# Variants of a minibinder against a DUF1877 family protein

Target, a DUF1877 family protein: MLIQLELTSELDITQLRQYDDQYDNEISVLTDICTELSKNKLNQFKIQAFSNELWPVDIETDLVVLLEQLPVCIREINLGSDSSIDLYEQGISREILLKFNQGNYNCYGKSHDGIWVPSYAENISQTDLLKMLKTFLDHFLSALKNKHSNKYLVQWLSDNT

Starting binder: MKKLTKKERKKVLKKAYNRVNRSLSKQLLFYEQMASAAEADGDEETYVFASAVAEVLKAEMRAAKKKFKELFAQ

The two are predicted to dock like this:
């Protein structure tokens, strides 16, 4: 199972639009970040799970969906709880189910629209899964300059504690 | 239909809200960038169009946030 992000440039968070508590939240900021990241064709977002083929995910849309769930997912895995990552956007509609079993995760693919059929289930240790997802998060955060200047990013990251 | 726990219901409603808000946010960014470029080019017709669409999108985002807050409280 592979969930990987490689970014080749930095994005200055202070250059994003102004945000308004009346209608914005952490998803507004993550959406704008991923829109800007998608403009760099050297950036890579990859998922390979439950088959030998890469998932047809994109940075502009599917990366946002993963990131919105990632801090809570990392916390659940650190606690040895069942978790999931649900790529619920049209065109993917696939979920990764993470079932804890004695220090390991039994991982299953689910198609919400029935178009995709996973070929096999996978197993990964709690430690290796946590390392992969924390590395993914660290790669995302390392591309952001001045990220502490935005209260919505700070709030989004606090779900990882 | 199987009844969700309070925790499960909150998680599902958060996903639904995030899905709606992300769609509106992407549109808002698009029209704000269009308005900015039109202003720089002196294109008043495009500026008025894009600014008007952006203002309506902001209003829709505020309404969505309010509605989901009500749903979370149920």
């Amino acid at each position: 199972m592979l969930i990987q992000l490689e970014l080749t440039s930095e994005l200055d968070i202070t250059q994003l639009r102004q945000y308004d508590d009346q209608y914005d939240n952490e998803i507004s900021v993550l959406t704008d970040i991923c829109t800007e990241l998608s403009k760099n064709k050297l950036n890579q977002f990859k998922i390979q799970a439950f088959s030998n083929e890469l998932w047809p995910v994109d940075i502009e849309t599917d990366l946002v969906v993963l990131l919105e769930q990632l801090p809570v997912c990392i916390r659940e895995i650190n606690l040895g709880s069942d978790s999931s990552i649900d790529l619920y956007e049209q065109g993917i509609s696939r979920e990764i189910l993470l079932k804890f079993n004695q220090g390991n995760y039994n991982c299953y693919g689910k198609s919400h629209d029935g178009i995709w059929v996973p070929s096999y289930a996978e197993n990964i240790s709690q430690t290796d899964l946590l390392k992969m997802l924390k590395t993914f998060l660290d790669h995302f955060l390392s591309a952001l300059k001045n990220k502490h200047s935005n209260k919505y990013l700070v709030q989004w990251l606090s779900d990882n504690t | 239909m199987k009844k969700l726990t309070k925790k499960e219901r909150k998680k599902v409603l958060k996903k639904a809200y995030n899905r709606v808000n992300r769609s509106l946010s992407k549109q808002l960014l698009f029209y704000e960038q269009m308005a900015s470029a039109a202003e720089a080019d002196g294109d008043e017709e495009t500026y008025v169009f894009a600014s008007a669409v952006a203002e309506v999108l902001k209003a829709e985002m505020r309404a969505a946030k309010k509605k989901f807050k009500e749903l979370f409280a149920q």

All structures and effects reported here came from computational prediction, and none was measured.

## Round 1: K58→T

The replacement under evaluation was K58→T, and the result was a looser predicted binder than the parent sequence, here the starting design. K58, in the binder's second helix, had rested against target Y23. With threonine, the complex could not be modelled reliably, so there were no new contacts to compare. Lysine's long methylene chain can lie along an aromatic ring, and a short, branched threonine may have been unable to reach it.

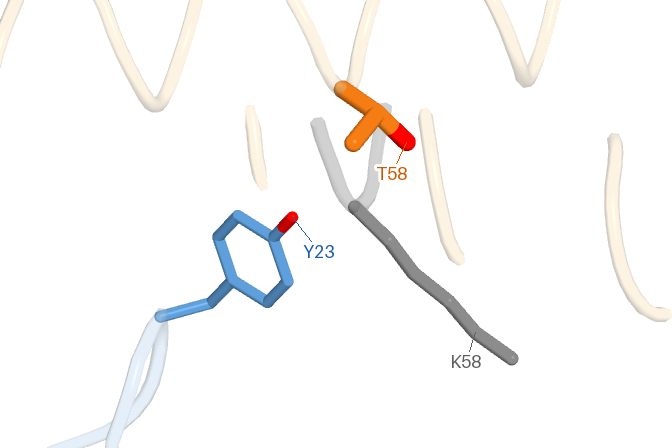
Binder K58→T near target Y23, with the old side chain in gray, the new one in orange and the target in blue. Dashes in these pictures mark polar contacts in a single prediction; a bond that most other predictions lack is treated as absent in the text.

## Round 2: R19→K

Versus the parent sequence, R19→K was predicted to bind about equally well. In the binder's first helix, R19 had touched target Y88 and E89 and formed a salt bridge with E89. Lysine kept the bridge and the Y88 contact, which suggested that either positive side chain could serve. The parent sequence retained R19.

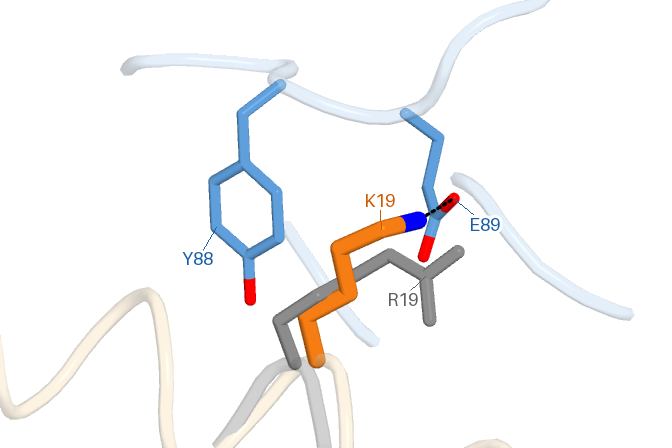
Binder R19→K beside target Y88 and E89.

## Round 3: N18→R

With N18→R, predicted binding suffered. N18, in the binder's first helix, had sat against target I27 and E68. Arginine might in principle have paired with that glutamate, but the variant had no dependable placement on the target. Its bulk may have been the problem, though no contacts were available to check this. N18 stayed.

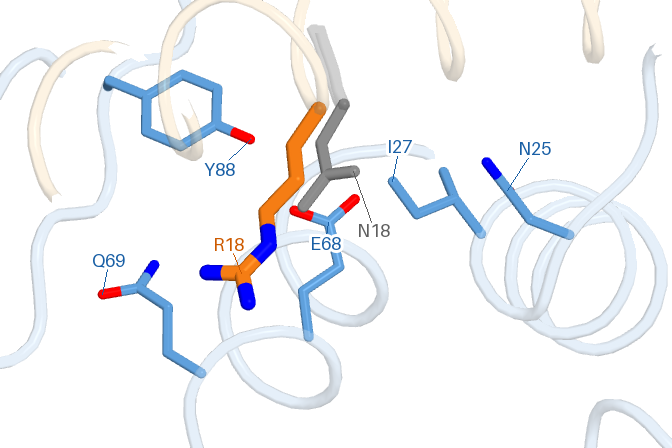
Binder N18→R among target N25, I27, E68, Q69 and Y88.

## Round 4: N21→Q

This round evaluated N21→Q, which gave a far tighter predicted binder than the parent sequence. From the first helix, binder N21 had hydrogen-bonded to target N25 and S28. Glutamine preserved those bonds, added one to the backbone of target Y23, and settled against target N25 and I27. The extra methylene apparently let the same amide group reach the target's loop backbone while fitting more closely to its surroundings. Q21 was carried forward into the parent sequence.

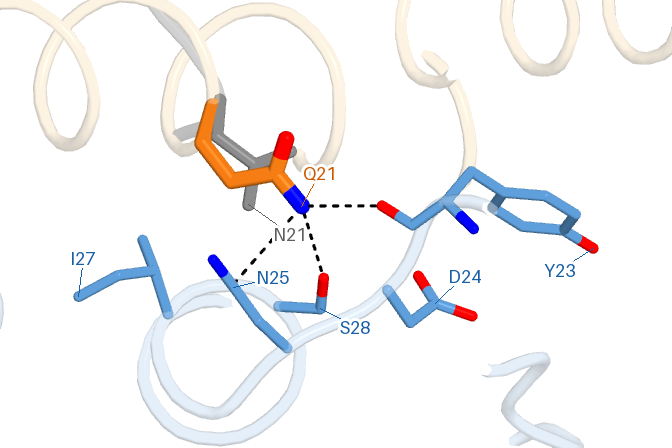
Binder N21→Q with target Y23, D24, N25, I27 and S28.

## Round 5: R22→Y

Relative to the new parent sequence, R22→Y was predicted to bind far worse. Binder R22, in the first helix, had formed salt bridges with target E68 and E89, hydrogen-bonded to Y88, and touched T31 and V64. Tyrosine lay against target I27, V64, V65, Y88 and E89 and hydrogen-bonded to E89, but could form no salt bridge.

Elsewhere, binder K15 lost target D86 and Y88, while binder K11 and K14 gained salt bridges. Added nonpolar contact seemed a poor substitute for a positive charge between the target's glutamates, and R22 was kept.

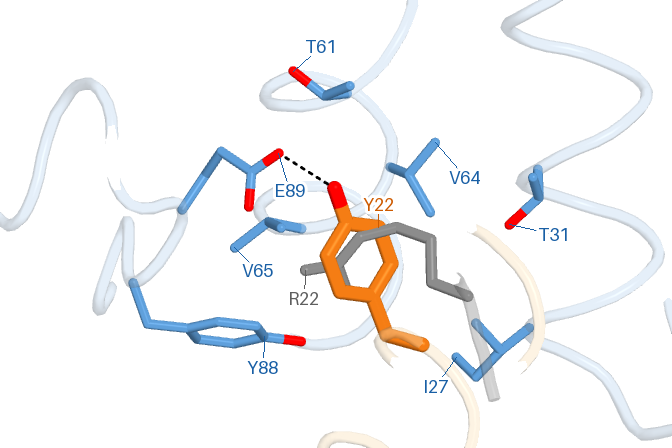
Binder R22→Y amid target I27, T31, T61, V64, V65, Y88 and E89.

## Round 6: Q21→R

In the case of Q21→R, modelled binding suffered greatly. Arginine still hydrogen-bonded to the target's Y23 backbone and S28, but lacked glutamine's bond to N25 and its contact with I27. Nearby, binder N18 came away from target I27, and binder R22 lost its packing against target V64 and E89. The long, charged side chain probably fitted this site poorly and disturbed its neighbours. Q21 remained.

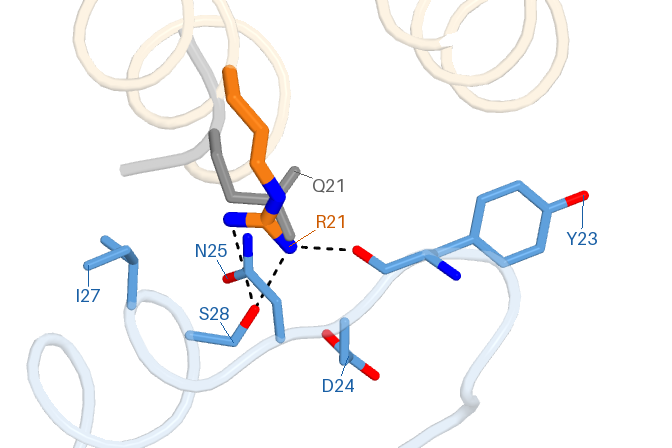
Binder Q21→R near target Y23, D24, N25, I27 and S28.

## Round 7: R62→H

Next came R62→H, and the resulting binder was predicted to be about as tight as the parent sequence. R62, in the binder's second helix, had leaned on target Q22 and Y23. Histidine touched only Q22, while binder K65 gained a hydrogen bond to the backbone of target D24. Either the Y23 contact mattered little from this position or the new bond offset its loss. The replacement was not adopted.

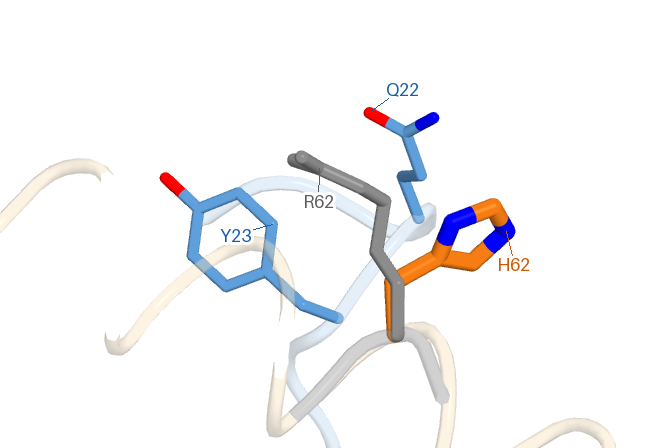
Binder R62→H next to target Q22 and Y23.

## Round 8: L29→I

Against the parent sequence, L29→I bound far worse in the prediction. Binder L29, in the first helix, had contacted D32 and T35 on a target helix, and isoleucine reached only D32. These side chains are equal in size, but isoleucine branches closer to the backbone. Shape and reach toward T35 therefore seemed to matter more than hydrophobicity alone. The parent sequence was unchanged.

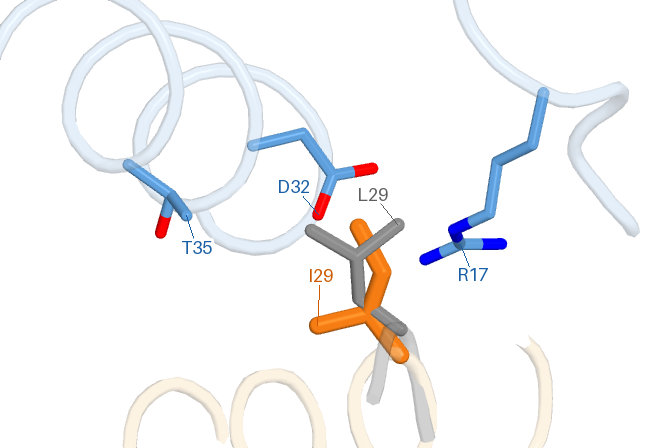
Binder L29→I with target R17, D32 and T35.

## Round 9: K65→F

As for K65→F, predicted binding weakened. Binder K65, in the second helix, had donated a hydrogen bond to the backbone of target D21. Phenylalanine has no side-chain donor and found no consistent partner on the target. Losing a contact here with nothing local in its place was the likely cost, despite a new salt bridge between binder K14 and target E26. K65 was retained.

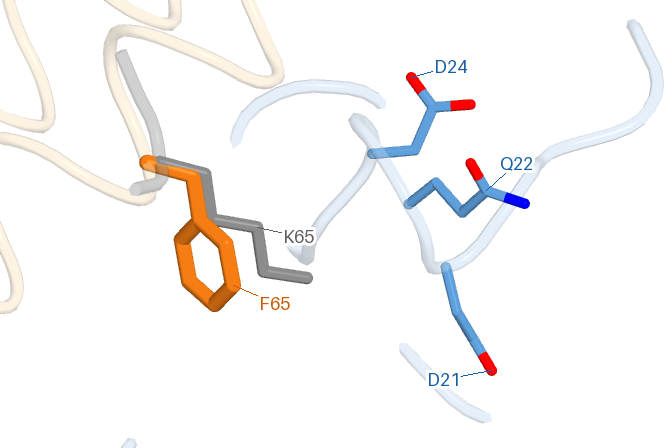
Binder K65→F near target D21, Q22 and D24.

## Round 10: Q21→D

Evaluation of Q21→D gave a far looser predicted binder than the parent sequence. Of glutamine's contacts, aspartate kept only the hydrogen bond to target N25. Binder R22 and K26 also lost some packing, and gains elsewhere, including a salt bridge from binder K11 to target E76, did not compensate. Aspartate is shorter, negatively charged and unable to donate hydrogen bonds, which probably made it a poor match for this acidic loop. It was set aside.

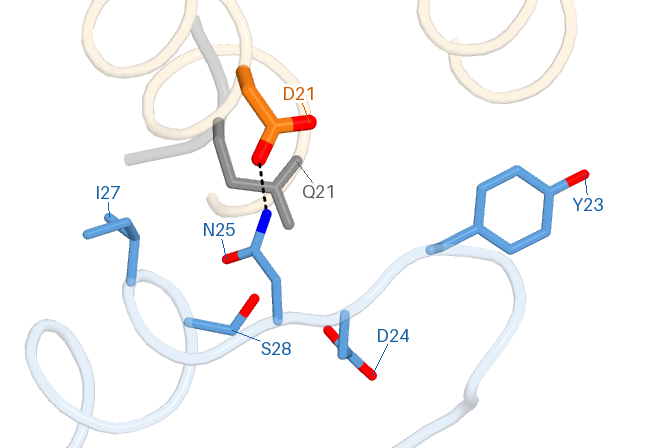
Binder Q21→D alongside target Y23, D24, N25, I27 and S28.

## Round 11: Q21→H

Compared with the parent sequence, Q21→H was computed to bind far worse. Histidine maintained the hydrogen bonds to target N25 and S28 and the contacts with N25 and I27, but missed the Y23 backbone. That bond alone could not explain glutamine's advantage, since arginine had made it too. The site appeared to reward the complete arrangement, which a flexible amide could achieve and a rigid ring could not. Q21 stayed.

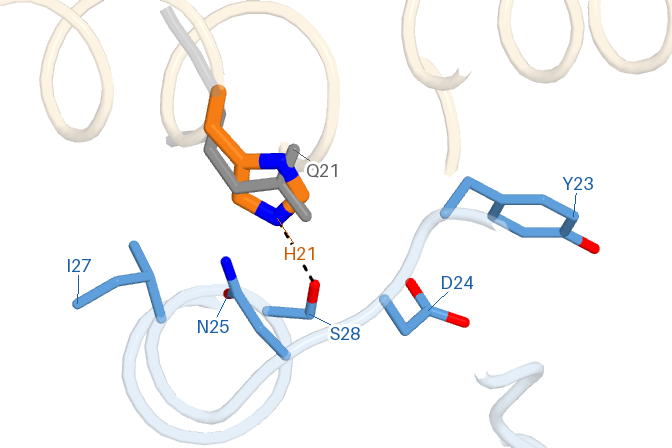
Binder Q21→H among target Y23, D24, N25, I27 and S28.

## Round 12: M61→H

With M61→H, expected binding fell sharply. M61, in the binder's second helix, had lain against target Y23. Histidine kept that contact and added a hydrogen bond to the Y23 backbone, but binder Q21 lost its bond to target N25, and binder R62 parted from target Q22. A polar ring in place of pliable, nonpolar methionine may have unsettled the neighbouring interactions with this loop. M61 was kept.

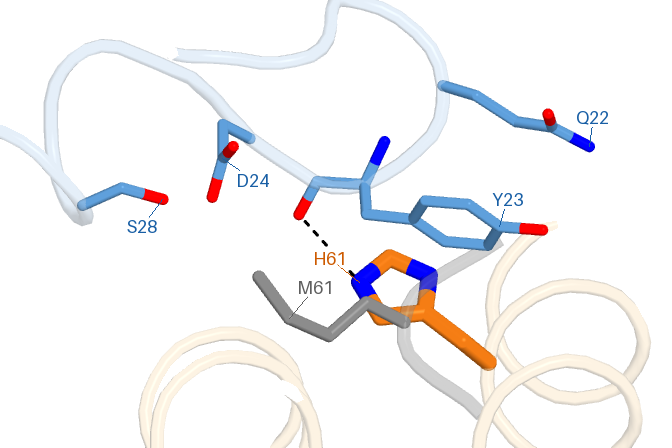
Binder M61→H with target Q22, Y23, D24 and S28.

## Round 13: L29→Y

The replacement examined was L29→Y, and it yielded a tighter predicted binder than the parent sequence. Tyrosine retained leucine's contacts with target D32 and T35, extended to L16, R17 and E36, and hydrogen-bonded to E36. Target R17 also gained a hydrogen bond with binder S25 and contacts with binder L28 and E32, although binder R19 left target Y88.

The ring seemed to span the gap between the target's helix and loop, with a hydroxyl suited to the acidic edge. Y29 joined Q21 in the parent sequence.

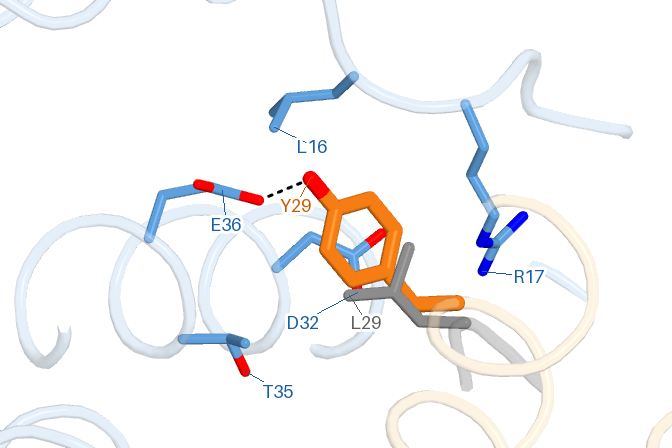
Binder L29→Y amid target L16, R17, D32, T35 and E36.

## Round 14: L28→K

Versus the updated parent sequence, L28→K was predicted to bind far worse. Binder L28, in the first helix, had nestled against target R17 and Y23, whereas lysine only grazed Y23. Binder Q21 also lost its hold on target N25, and new contacts from binder K11, R19 and R22 did not make up the difference. A positive charge was plausibly unwelcome near target R17, where leucine had offered a nonpolar surface. L28 remained.

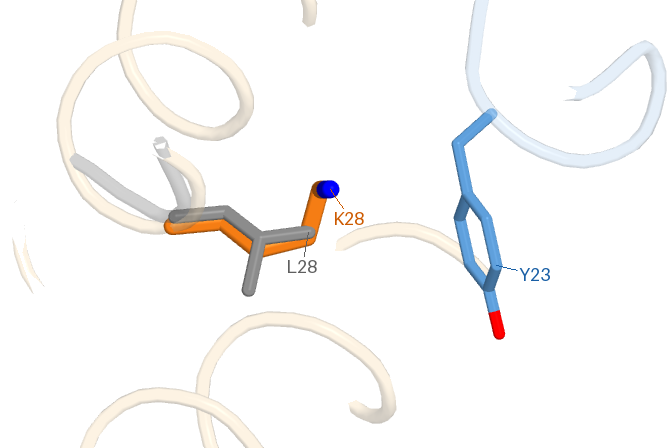
Binder L28→K near target Y23, with the old binder superimposed on the new pose.

## Round 15: K65→I

In the case of K65→I, predicted binding was essentially unaffected. Isoleucine gave up lysine's hydrogen bond to the target D21 backbone but, unlike phenylalanine, found a contact with target Y23. Binder Y17 gained a hydrogen bond to target N25, while binder S25 and Q33 lost theirs to target R17 and E36, respectively. These exchanges apparently balanced out, and the parent sequence kept K65.

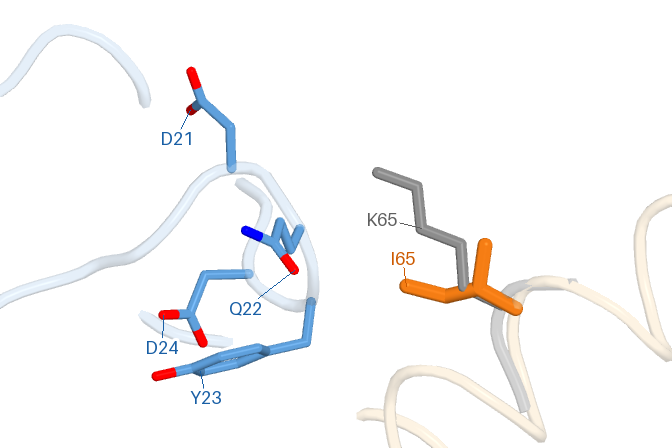
Binder K65→I beside target D21, Q22, Y23 and D24.

## Round 16: R22→Y

R22→Y was evaluated again, now alongside Y29, and gave a far looser predicted binder than the parent sequence. This time tyrosine hydrogen-bonded to target T61 and the E60 backbone, and touched T31, T61, V64 and E89. The salt bridges to target E68 and E89 and the bond to Y88 were gone, as was the bond from binder S25 to target R17. Tyrosine had now fared poorly with different sets of contacts, pointing to the missing charge as the common cause. R22 stayed.

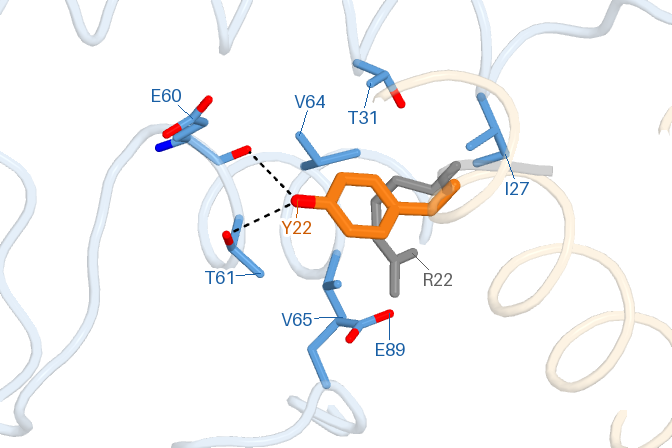
Binder R22→Y with target I27, T31, E60, T61, V64, V65 and E89.

## Round 17: N18→D

Relative to the parent sequence, N18→D was modelled as binding about equally well. Aspartate stayed against target I27 and E68, but lost the hydrogen bond to E68 and placed a negative charge near it. Binder R19 regained target Y88, and binder S25 lost its bond to target R17. The contacts did not clearly explain why the like charges were tolerated. Taken with the arginine result, this hinted that size mattered more than charge here. N18 was retained.

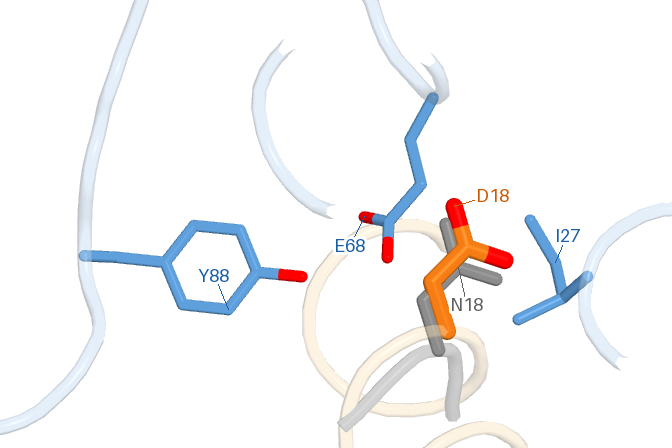
Binder N18→D next to target I27, E68 and Y88.

## The final design

The best-ranked variant carried N21→Q and L29→Y. It was predicted to bind far better than the starting design, and its interface was modelled with confidence.

Final binder: MKKLTKKERKKVLKKAYNRVQRSLSKQLYFYEQMASAAEADGDEETYVFASAVAEVLKAEMRAAKKKFKELFAQ

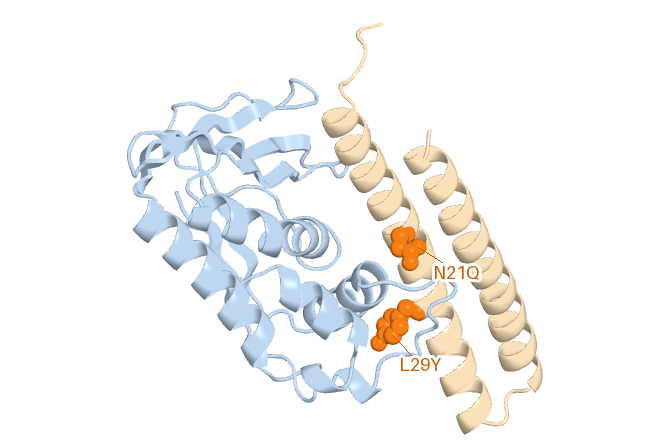
The whole final complex, with the target in pale blue, the binder in pale orange and the side chains that differ from the start as orange spheres.

## What this target wants from a binder

The predictions favored an interface carried mainly by the binder's first helix. Position 21 did best with glutamine, whose neutral amide linked the target's Y23 backbone, N25 and S28; asparagine, aspartate, histidine and arginine all fell far short. Position 22 favored arginine, paired with target E68 and E89, over an uncharged aromatic ring. Position 28 favored nonpolar leucine over lysine against target R17 and Y23. Position 29 favored tyrosine, reaching from target T35 and E36 to L16 and R17, and disfavored β-branched isoleucine.

On the binder's second helix, the predictions favored long, flexible side chains against target Y23, namely K58 and M61, and argued against threonine at 58 or histidine at 61. There was some latitude elsewhere in the binder: aspartate at 18, lysine at 19, histidine at 62 and isoleucine at 65 were each tolerated, though arginine at 18 and phenylalanine at 65 were best avoided. A new hydrogen bond or salt bridge was no guarantee of better predicted binding, particularly when the contacts of binder Q21 or R22 were lost along the way.